The target is the probable hydrogen peroxide-inducible genes activator from Actinomycetes.

Target sequence: MAKSFTLVQLRYFTVVARLENMRAAAYELNVTQSTLSAAIGQLEREVGVQLFHRRSNRGLRLTPAGRRLLVGARSVLEDADLLYHSVRAEREELAGDLVAGIFSPLAPFLAPRILTEFERRHPQVKLSFLEVDQERLIRALAEGTCETALMYDLGLGTEYAYEVLQRVPPHLLVAEDHPRAATPDQPVHLRDFEAEPFILLDLKHSREYYLDIFKRLQIRPRIRHLVSGYETVRSYVSMGHGYSLLNWRLSRDVTYAGGRVVSLELADDLPPTELVLVRLRGGRATRKSLAFQEICIELLADY

Starting minibinder sequence: MTAKEELYEQFKDRYDEEVTEEDIEKMKEILKKHLPQYSDELINWAIDFFKDENKDGIVTVRQMVEDLIHFFDMDPEDR

This is the structural model for those sequences.
């Protein structure tokens, strides 16, 4: 290929994609906005396609070609840095930035532990988390605001690649004084709770996931409350307002409201629910992203 | 007037009839008016669910109204 672009152009491109803002990217890169805009324009001319949409009312957004370049650019930039250090006979320490998405209900239990271990192993990498719901994570991956995302697989499209980290089936949550809490080791059928009020975790995609369980089993729920927090669900249940369904299981049964809950296994035949690490399809994962994956696998091995 | 009361009032003459698309749109309108805390997506899901549930081939207006009252927890006697 006789066409060429520079590592500087690729670096500028990745920062603009991550920040979704030409001015913010120019500030971070310590260049003028006009210099940055010209570099992006040169890159687009070299590859022969637009990398950003120009008429988006939501700021800068990647085109499909922009997404393809982003995946490759991250790996190329990382390899160039590693080659530089190899030639100088330096120890190859991972460095730079990694932005990882995490489904917000998982963040309190996983993100601090991941961060502690990642910083211990890779102190030269600045790991940051983007803590949002499932829908926002998909958008963040597509637009380049995060490189990888820890989330549930609730129907990922073909433009995403993922690694399964753990199966996390739903469980039924009751207050400790519920009659079924006396036999916590005996699985239950969701139909046995049809007449009881249900507390619904009301987050985009998660809401549909739990409602589709009722639909699959042909059970008619009575929705007592819609709540947006994982611990809020547990607290409502602990105080006797109803039962719920959750996937992530805590070993601690005391809630923020002070009551206690019991997790019951479902006997119903339900499709598997998987906790996954997601990235855009195409290209090789960066070594920083693989290091992140390794830590996730190790931490989740005990769940 | 509550959502439960308006559902009964608006449909009392059709209880034993098969639910129509016109009935469904009126039910949605009543639910959206009285239950603004519930998203359009949840209201649509519930209606679609109960429309599909009965495999006897007929969903009456009565069945739909009673199912919606149950789903949205509209009967204070259930508390």
């Amino acid at each position: 290929m006789a066409k060429s672009f520079t590592l500087v152009q690729l670096r500028y491109f990745t920062v603009v994609a991550r920040l979704e803002n030409m001015r913010a990217a120019a500030y971070e890169l310590n260049v003028t906005q006009s210099t940055l805009s010209a570099a992006i324009g040169q890159l687009e001319r070299e590859v022969g396609v637009q990398l950003f949409h120009r008429r988006s009312n939501r700021g800068l957004r990647l085109t499909p070609a922009g997404r393809r370049l982003l995946v490759g650019a991250r790996s190329v930039l990382e390899d160039a840095d590693l080659l530089y250090h190899s030639v100088r006979a330096e120890r190859e320490e991972l460095a730079g930035d990694l932005v990882a998405g995490i489904f917000s209900p998982l963040a309190p239990f996983l993100a601090p532990r991941i961060l502690t271990e990642f910083e211990r192993r890779h102190p030269q990498v600045k790991l940051s988390f983007l803590e949002v719901d499932q829908e926002r994570l998909i958008r963040a991956l597509a637009e380049g605001t995060c490189e990888t995302a820890l989330m549930y697989d609730l129907g990922l499209g073909t433009e995403y690649a993922y690694e399964v980290l753990q199966r996390v089936p739903p469980h039924l949550l009751v207050a400790e004084d519920h009659p079924r809490a006396a036999t916590p080791d005996q699985p239950v059928h969701l139909r046995d709770f049809e007449a009881e009020p249900f507390i619904l975790l009301d987050l985009k995609h998660s809401r549909e996931y739990y409602l589709d369980i009722f639909k699959r089993l042909q059970i008619r729920p009575r929705i007592r409350h819609l709540v947006s927090g994982y611990e809020t669900v547990r607290s409502y249940v602990s105080m006797g307002h109803g039962y719920s369904l959750l996937n992530w299981r805590l070993s601690r049964d005391v809630t923020y409201a002070g009551g206690r809950v019991v997790s019951l296994e479902l006997a119903d035949d339900l499709p598997p629910t998987e906790l996954v690490l997601v990235r855009l399809r195409g290209g090789r994962a960066t070594r920083k992203s693989l290091a992140f994956q390794e830590i996730c696998i190790e931490l989740l091995a005990d769940y | 007037m509550t959502a439960k009361e308006e559902l009964y009032e608006q449909f009392k003459d059709r209880y034993d009839e098969e639910v129509t698309e016109e009935d469904i749109e009126k039910m949605k309108e009543i639910l959206k008016k009285h239950l603004p805390q519930y998203s359009d997506e949840l209201i649509n899901w519930a209606i679609d669910f109960f429309k599909d549930e009965n495999k006897d081939g007929i969903v009456t207006v009565r069945q739909m109204v009673e199912d919606l009252i149950h789903f949205f927890d509209m009967d204070p006697e259930d508390r």

All structures and binding outcomes here are computed predictions, with no experimental measurements behind them.

## Design 1: H70->I

Q: Binder H70, in helix 4, hydrogen-bonds to the backbone of target R220 and rests against R220 and R222. What is the expected binding outcome of H70->I?

A: Probably diminished binding, so the starting sequence remains the baseline. The complex cannot be modelled with confidence, leaving the new contacts unknown. Isoleucine's side chain cannot hydrogen-bond, which may explain the drop.

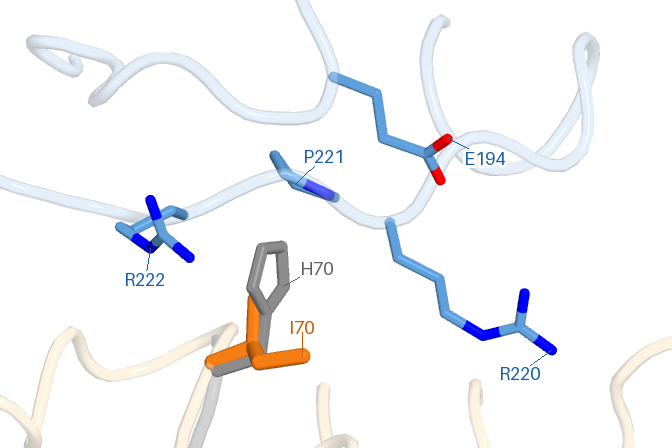
H70->I, with the old side chain in gray, the new one in orange, and target E194, R220, P221 and R222 in blue. In every panel, a dashed line is a polar contact in that particular model; some don't hold up in repeat predictions, and the text doesn't count them.

## Design 2: E53->F

Q: Binder E53, in helix 3, forms a salt bridge with target R220. Does E53->F represent an improvement in binding?

A: Yes, a large predicted improvement, and it becomes the baseline. F53 lies against target Q218 and R220, while binder F49 loses contact with target I219 and R220. An aromatic ring can cover arginine's flat guanidinium group or its hydrocarbon stem, which seems worth more here than the salt bridge.

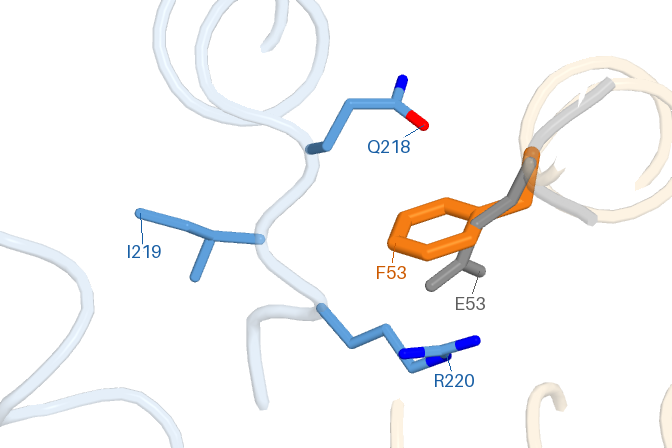
E53->F beside target Q218, I219 and R220.

## Design 3: F53->Q

Q: Binder F53 now covers target Q218 and R220. How should F53->Q be ranked against the baseline?

A: Far below it in predicted binding, so F53 stays. Glutamine only grazes those residues, and a new salt bridge from binder D78 to target R222 does not compensate. Since glutamate and glutamine both trail phenylalanine, the ring's broad surface probably matters more than removing the charge.

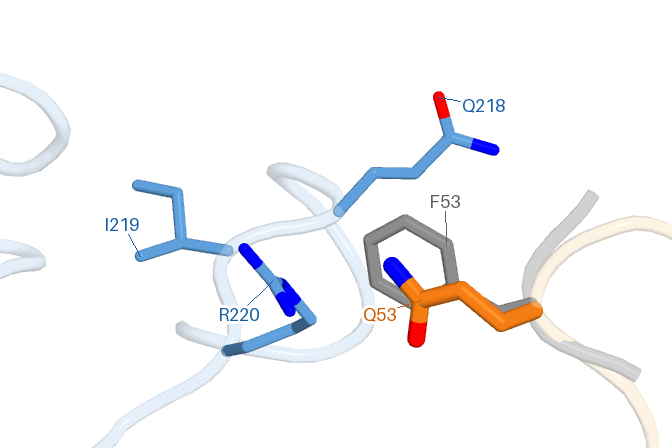
F53->Q beside target Q218, I219 and R220.

## Design 4: F50->Y/D73->V

Q: Binder F50, in helix 3, touches target R220, and binder loop residue D73 forms salt bridges with target R222 and R224. Good or bad for binding: F50->Y/D73->V?

A: Very bad, by prediction, and neither mutation is kept. Y50 still meets R220 and V73 still meets R222 and R224, but the salt bridges vanish and binder H70 no longer rests against R220. Lost charge pairing is a plausible cause, though the mutations' effects cannot be separated.

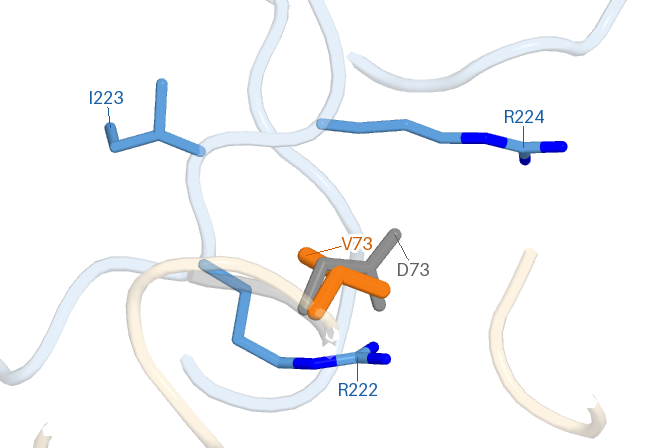
D73->V with target R222, I223 and R224.

## Design 5: F71->Y

Q: Binder F71, in helix 4, sits against target P221 and I223, and its backbone hydrogen-bonds to that of I223. Does F71->Y make the binder bind better?

A: No, it is predicted to bind far worse, and the baseline stands. The binder shifts: Y71 meets target L211, I223 and L226, and binder L42 and W45 reach target R207. The backbone bond is lost, as is binder D73's salt bridge to target R222. The added hydroxyl probably does not fit the original arrangement.

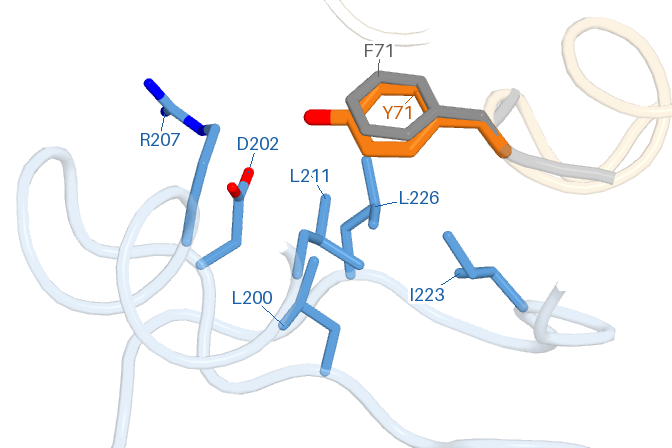
F71->Y, with the old binder laid onto the new pose, among target L200, D202, R207, L211, I223 and L226.

## Design 6: L31->I/D67->N

Q: Binder L31, in helix 2, makes no lasting target contact, while D67, in helix 4, forms a salt bridge with target R220. Is L31->I/D67->N an upgrade or a downgrade?

A: A predicted upgrade, and both mutations join the baseline. N67 hydrogen-bonds to R220, while I31 stays out of the interface. Binder Y38 and H70 gain hydrogen bonds to the target backbone at I223 and E194 respectively, and binder D78 gains a salt bridge to target R222. The neutral amide may let the binder settle better, but I31 could contribute indirectly.

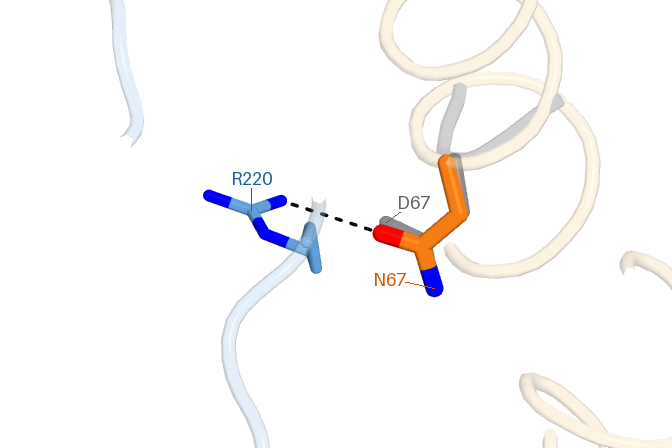
D67->N next to target R220.

## Design 7: F71->T

Q: Binder F71 still lies against target P221 and I223, with its backbone bonded to I223. What binding outcome is expected from F71->T?

A: Probably improved binding, and this becomes the baseline. T71 keeps the contact and backbone bond with I223 and adds a hydrogen bond to the P221 backbone. Binder Y38 and L42 close in on I223, although L42 leaves target L226. Unlike tyrosine, threonine seems small enough to offer a hydroxyl without displacing the binder.

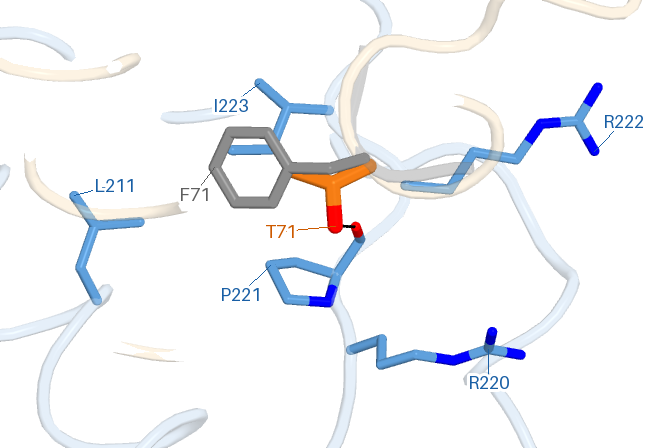
F71->T among target L211, R220, P221, R222 and I223.

## Design 8: Y38->F/T71->Q

Q: Binder loop residue Y38 touches target I223 and L226 and hydrogen-bonds to the I223 backbone. Binder T71 bonds to the target backbone at P221 and I223. Is Y38->F/T71->Q an improvement?

A: No, a large predicted regression, so both mutations are dropped. F38 keeps the nonpolar contacts but loses the hydrogen bond. Q71 retains the I223 backbone bond, gives up the P221 bond and leans on target R220, which binder F53 no longer touches. The missing hydrogen bonds probably matter, but neither mutation can be blamed alone.

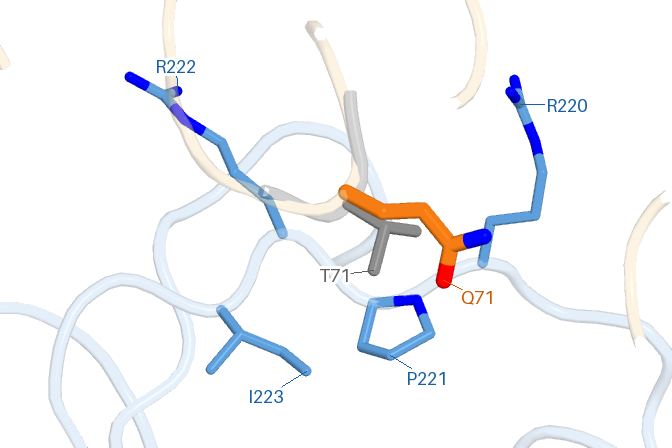
T71->Q with target R220, P221, R222 and I223.

## Design 9: H70->Q

Q: Binder H70 now nestles among target E194, R220 and R222, hydrogen-bonding to the backbones of E194 and R220. Where does H70->Q rank against the baseline?

A: Far below it in computed binding, so H70 stays. Q70 touches and hydrogen-bonds to R220 but loses E194 and R222, and binder Y38 and L42 come away from target I223. With isoleucine also faring worse, this site appears to need histidine's combination of ring shape and polarity.

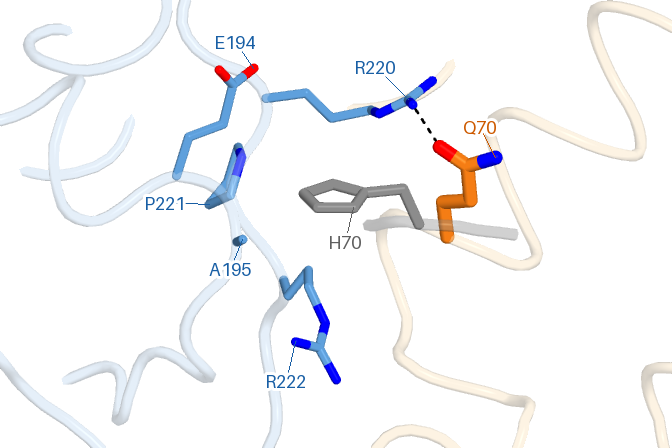
H70->Q among target E194, A195, R220, P221 and R222.

## Design 10: L42->K

Q: Binder L42, in helix 3, tucks against target L211 and I223. Is L42->K good or bad for binding?

A: The prediction is very bad, and L42 is retained. No reliable placement of the binder emerges, so the new contacts cannot be described. A charged side chain is probably costly against this hydrophobic patch.

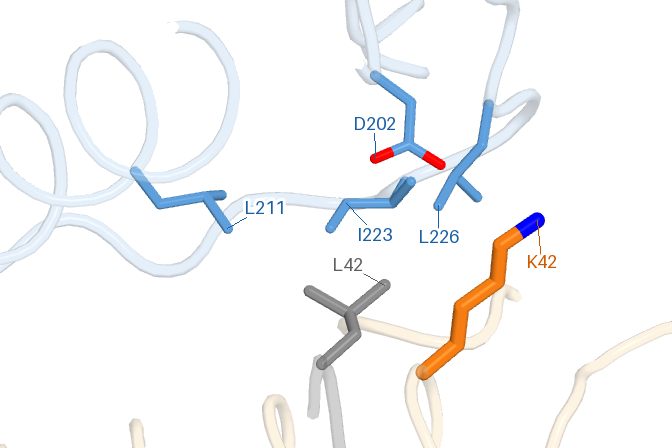
L42->K with target D202, L211, I223 and L226.

## Design 11: N67->E

Q: Binder N67 touches and hydrogen-bonds to target R220. Does N67->E make binding any better?

A: No, predicted binding is far worse, so N67 stays. E67 forms a salt bridge with R220, but binder F50 and F53 lose contact with that arginine, even as F49 gains it. The longer, charged side chain may draw R220 out of a favorable aromatic setting.

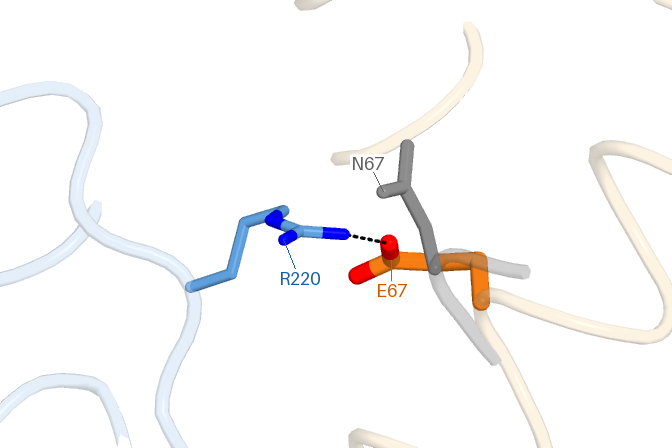
N67->E next to target R220.

## Design 12: D73->Y

Q: Binder D73 pairs its negative charge with target R222 and R224. For binding, is D73->Y an upgrade or a downgrade?

A: A predicted downgrade, leaving the baseline as it is. Y73 touches target P197, R222 and R224 and hydrogen-bonds to R224. However, the salt bridges disappear, along with binder D78's backbone bond to R222. Extra surface seems a poor substitute for charge, consistent with the design containing V73.

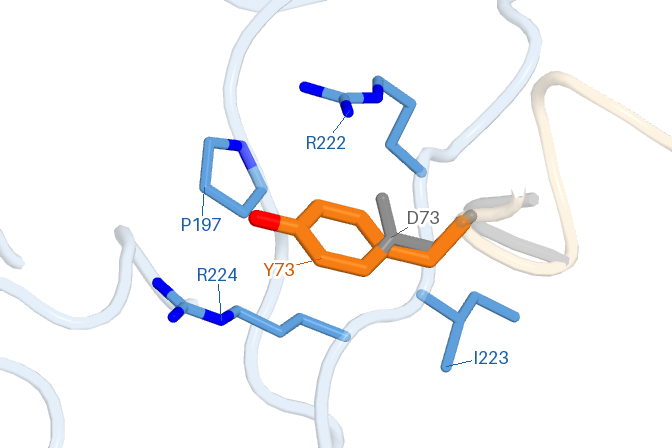
D73->Y among target P197, R222, I223 and R224.

## Design 13: D75->Y

Q: Binder D75, in a loop, only brushes target R222. What is the expected binding outcome of D75->Y?

A: Probably unchanged binding, and the mutation is not carried forward. Y75 rests on R222, and binder R79 no longer sits near the like charge of target R224, but binder D78 loses its backbone bond to R222. These changes may cancel, or simply matter little.

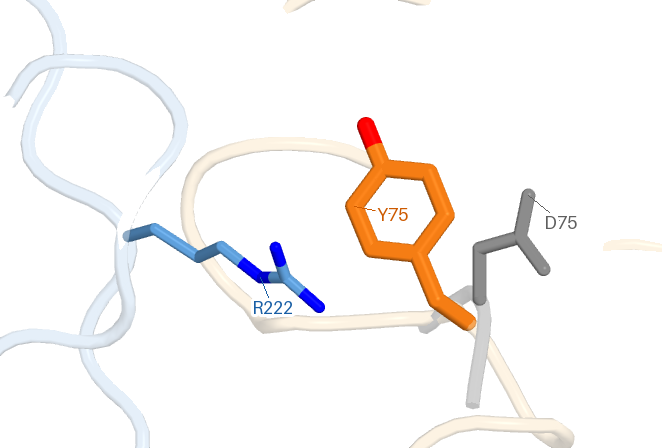
D75->Y beside target R222.

## Design 14: D78->A

Q: Binder loop residue D78 hydrogen-bonds through its backbone to target R222. Does D78->A improve binding?

A: No; predicted binding is about the same, and the baseline keeps D78. A78 makes the same backbone bond, which probably explains why the side chain is dispensable.

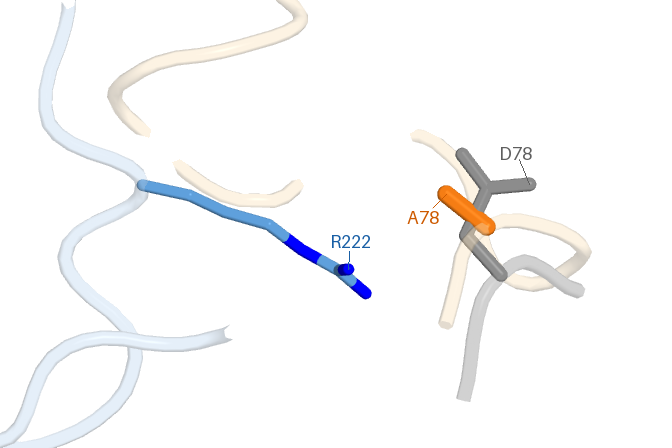
D78->A beside target R222.

## What the target wants

The best design overall is design 7, which carries L31->I/E53->F/D67->N/F71->T and is predicted to bind far better than the start, with a confidently modelled interface.

Its sequence: MTAKEELYEQFKDRYDEEVTEEDIEKMKEIIKKHLPQYSDELINWAIDFFKDFNKDGIVTVRQMVENLIHTFDMDPEDR

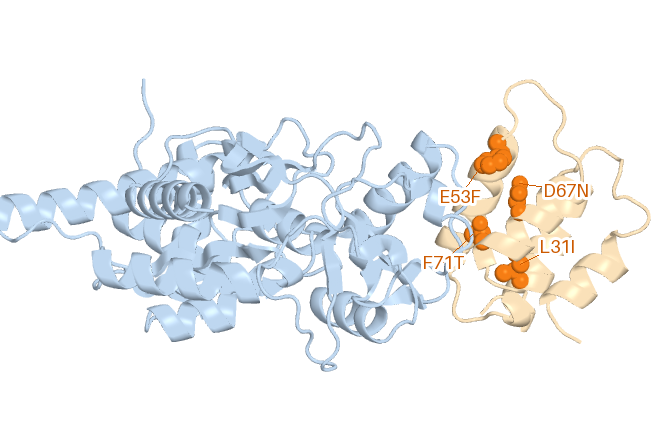
The whole final complex, with the target in pale blue, the binder in pale orange, and side chains that differ from the start as orange spheres.

The predictions favor a binder that follows the target loop from Q218 to R224 and hydrogen-bonds to its backbone, here through binder Y38, H70 and a compact T71. Around target R220, they prefer aromatic surface, especially binder F53, and a neutral N67. Negative charge looks more useful at binder D73, beside target R222 and R224. Nonpolar binder L42 and W45 cover the patch formed by target L211, P221 and I223, while binder positions 75 and 78 tolerate the mutations tried.

On the binder, the predictions argue against glutamate or glutamine at 53, glutamate at 67, lysine at 42, tyrosine at 71, and giving up H70 or D73. Above all, they caution against pairing every target arginine with an acid.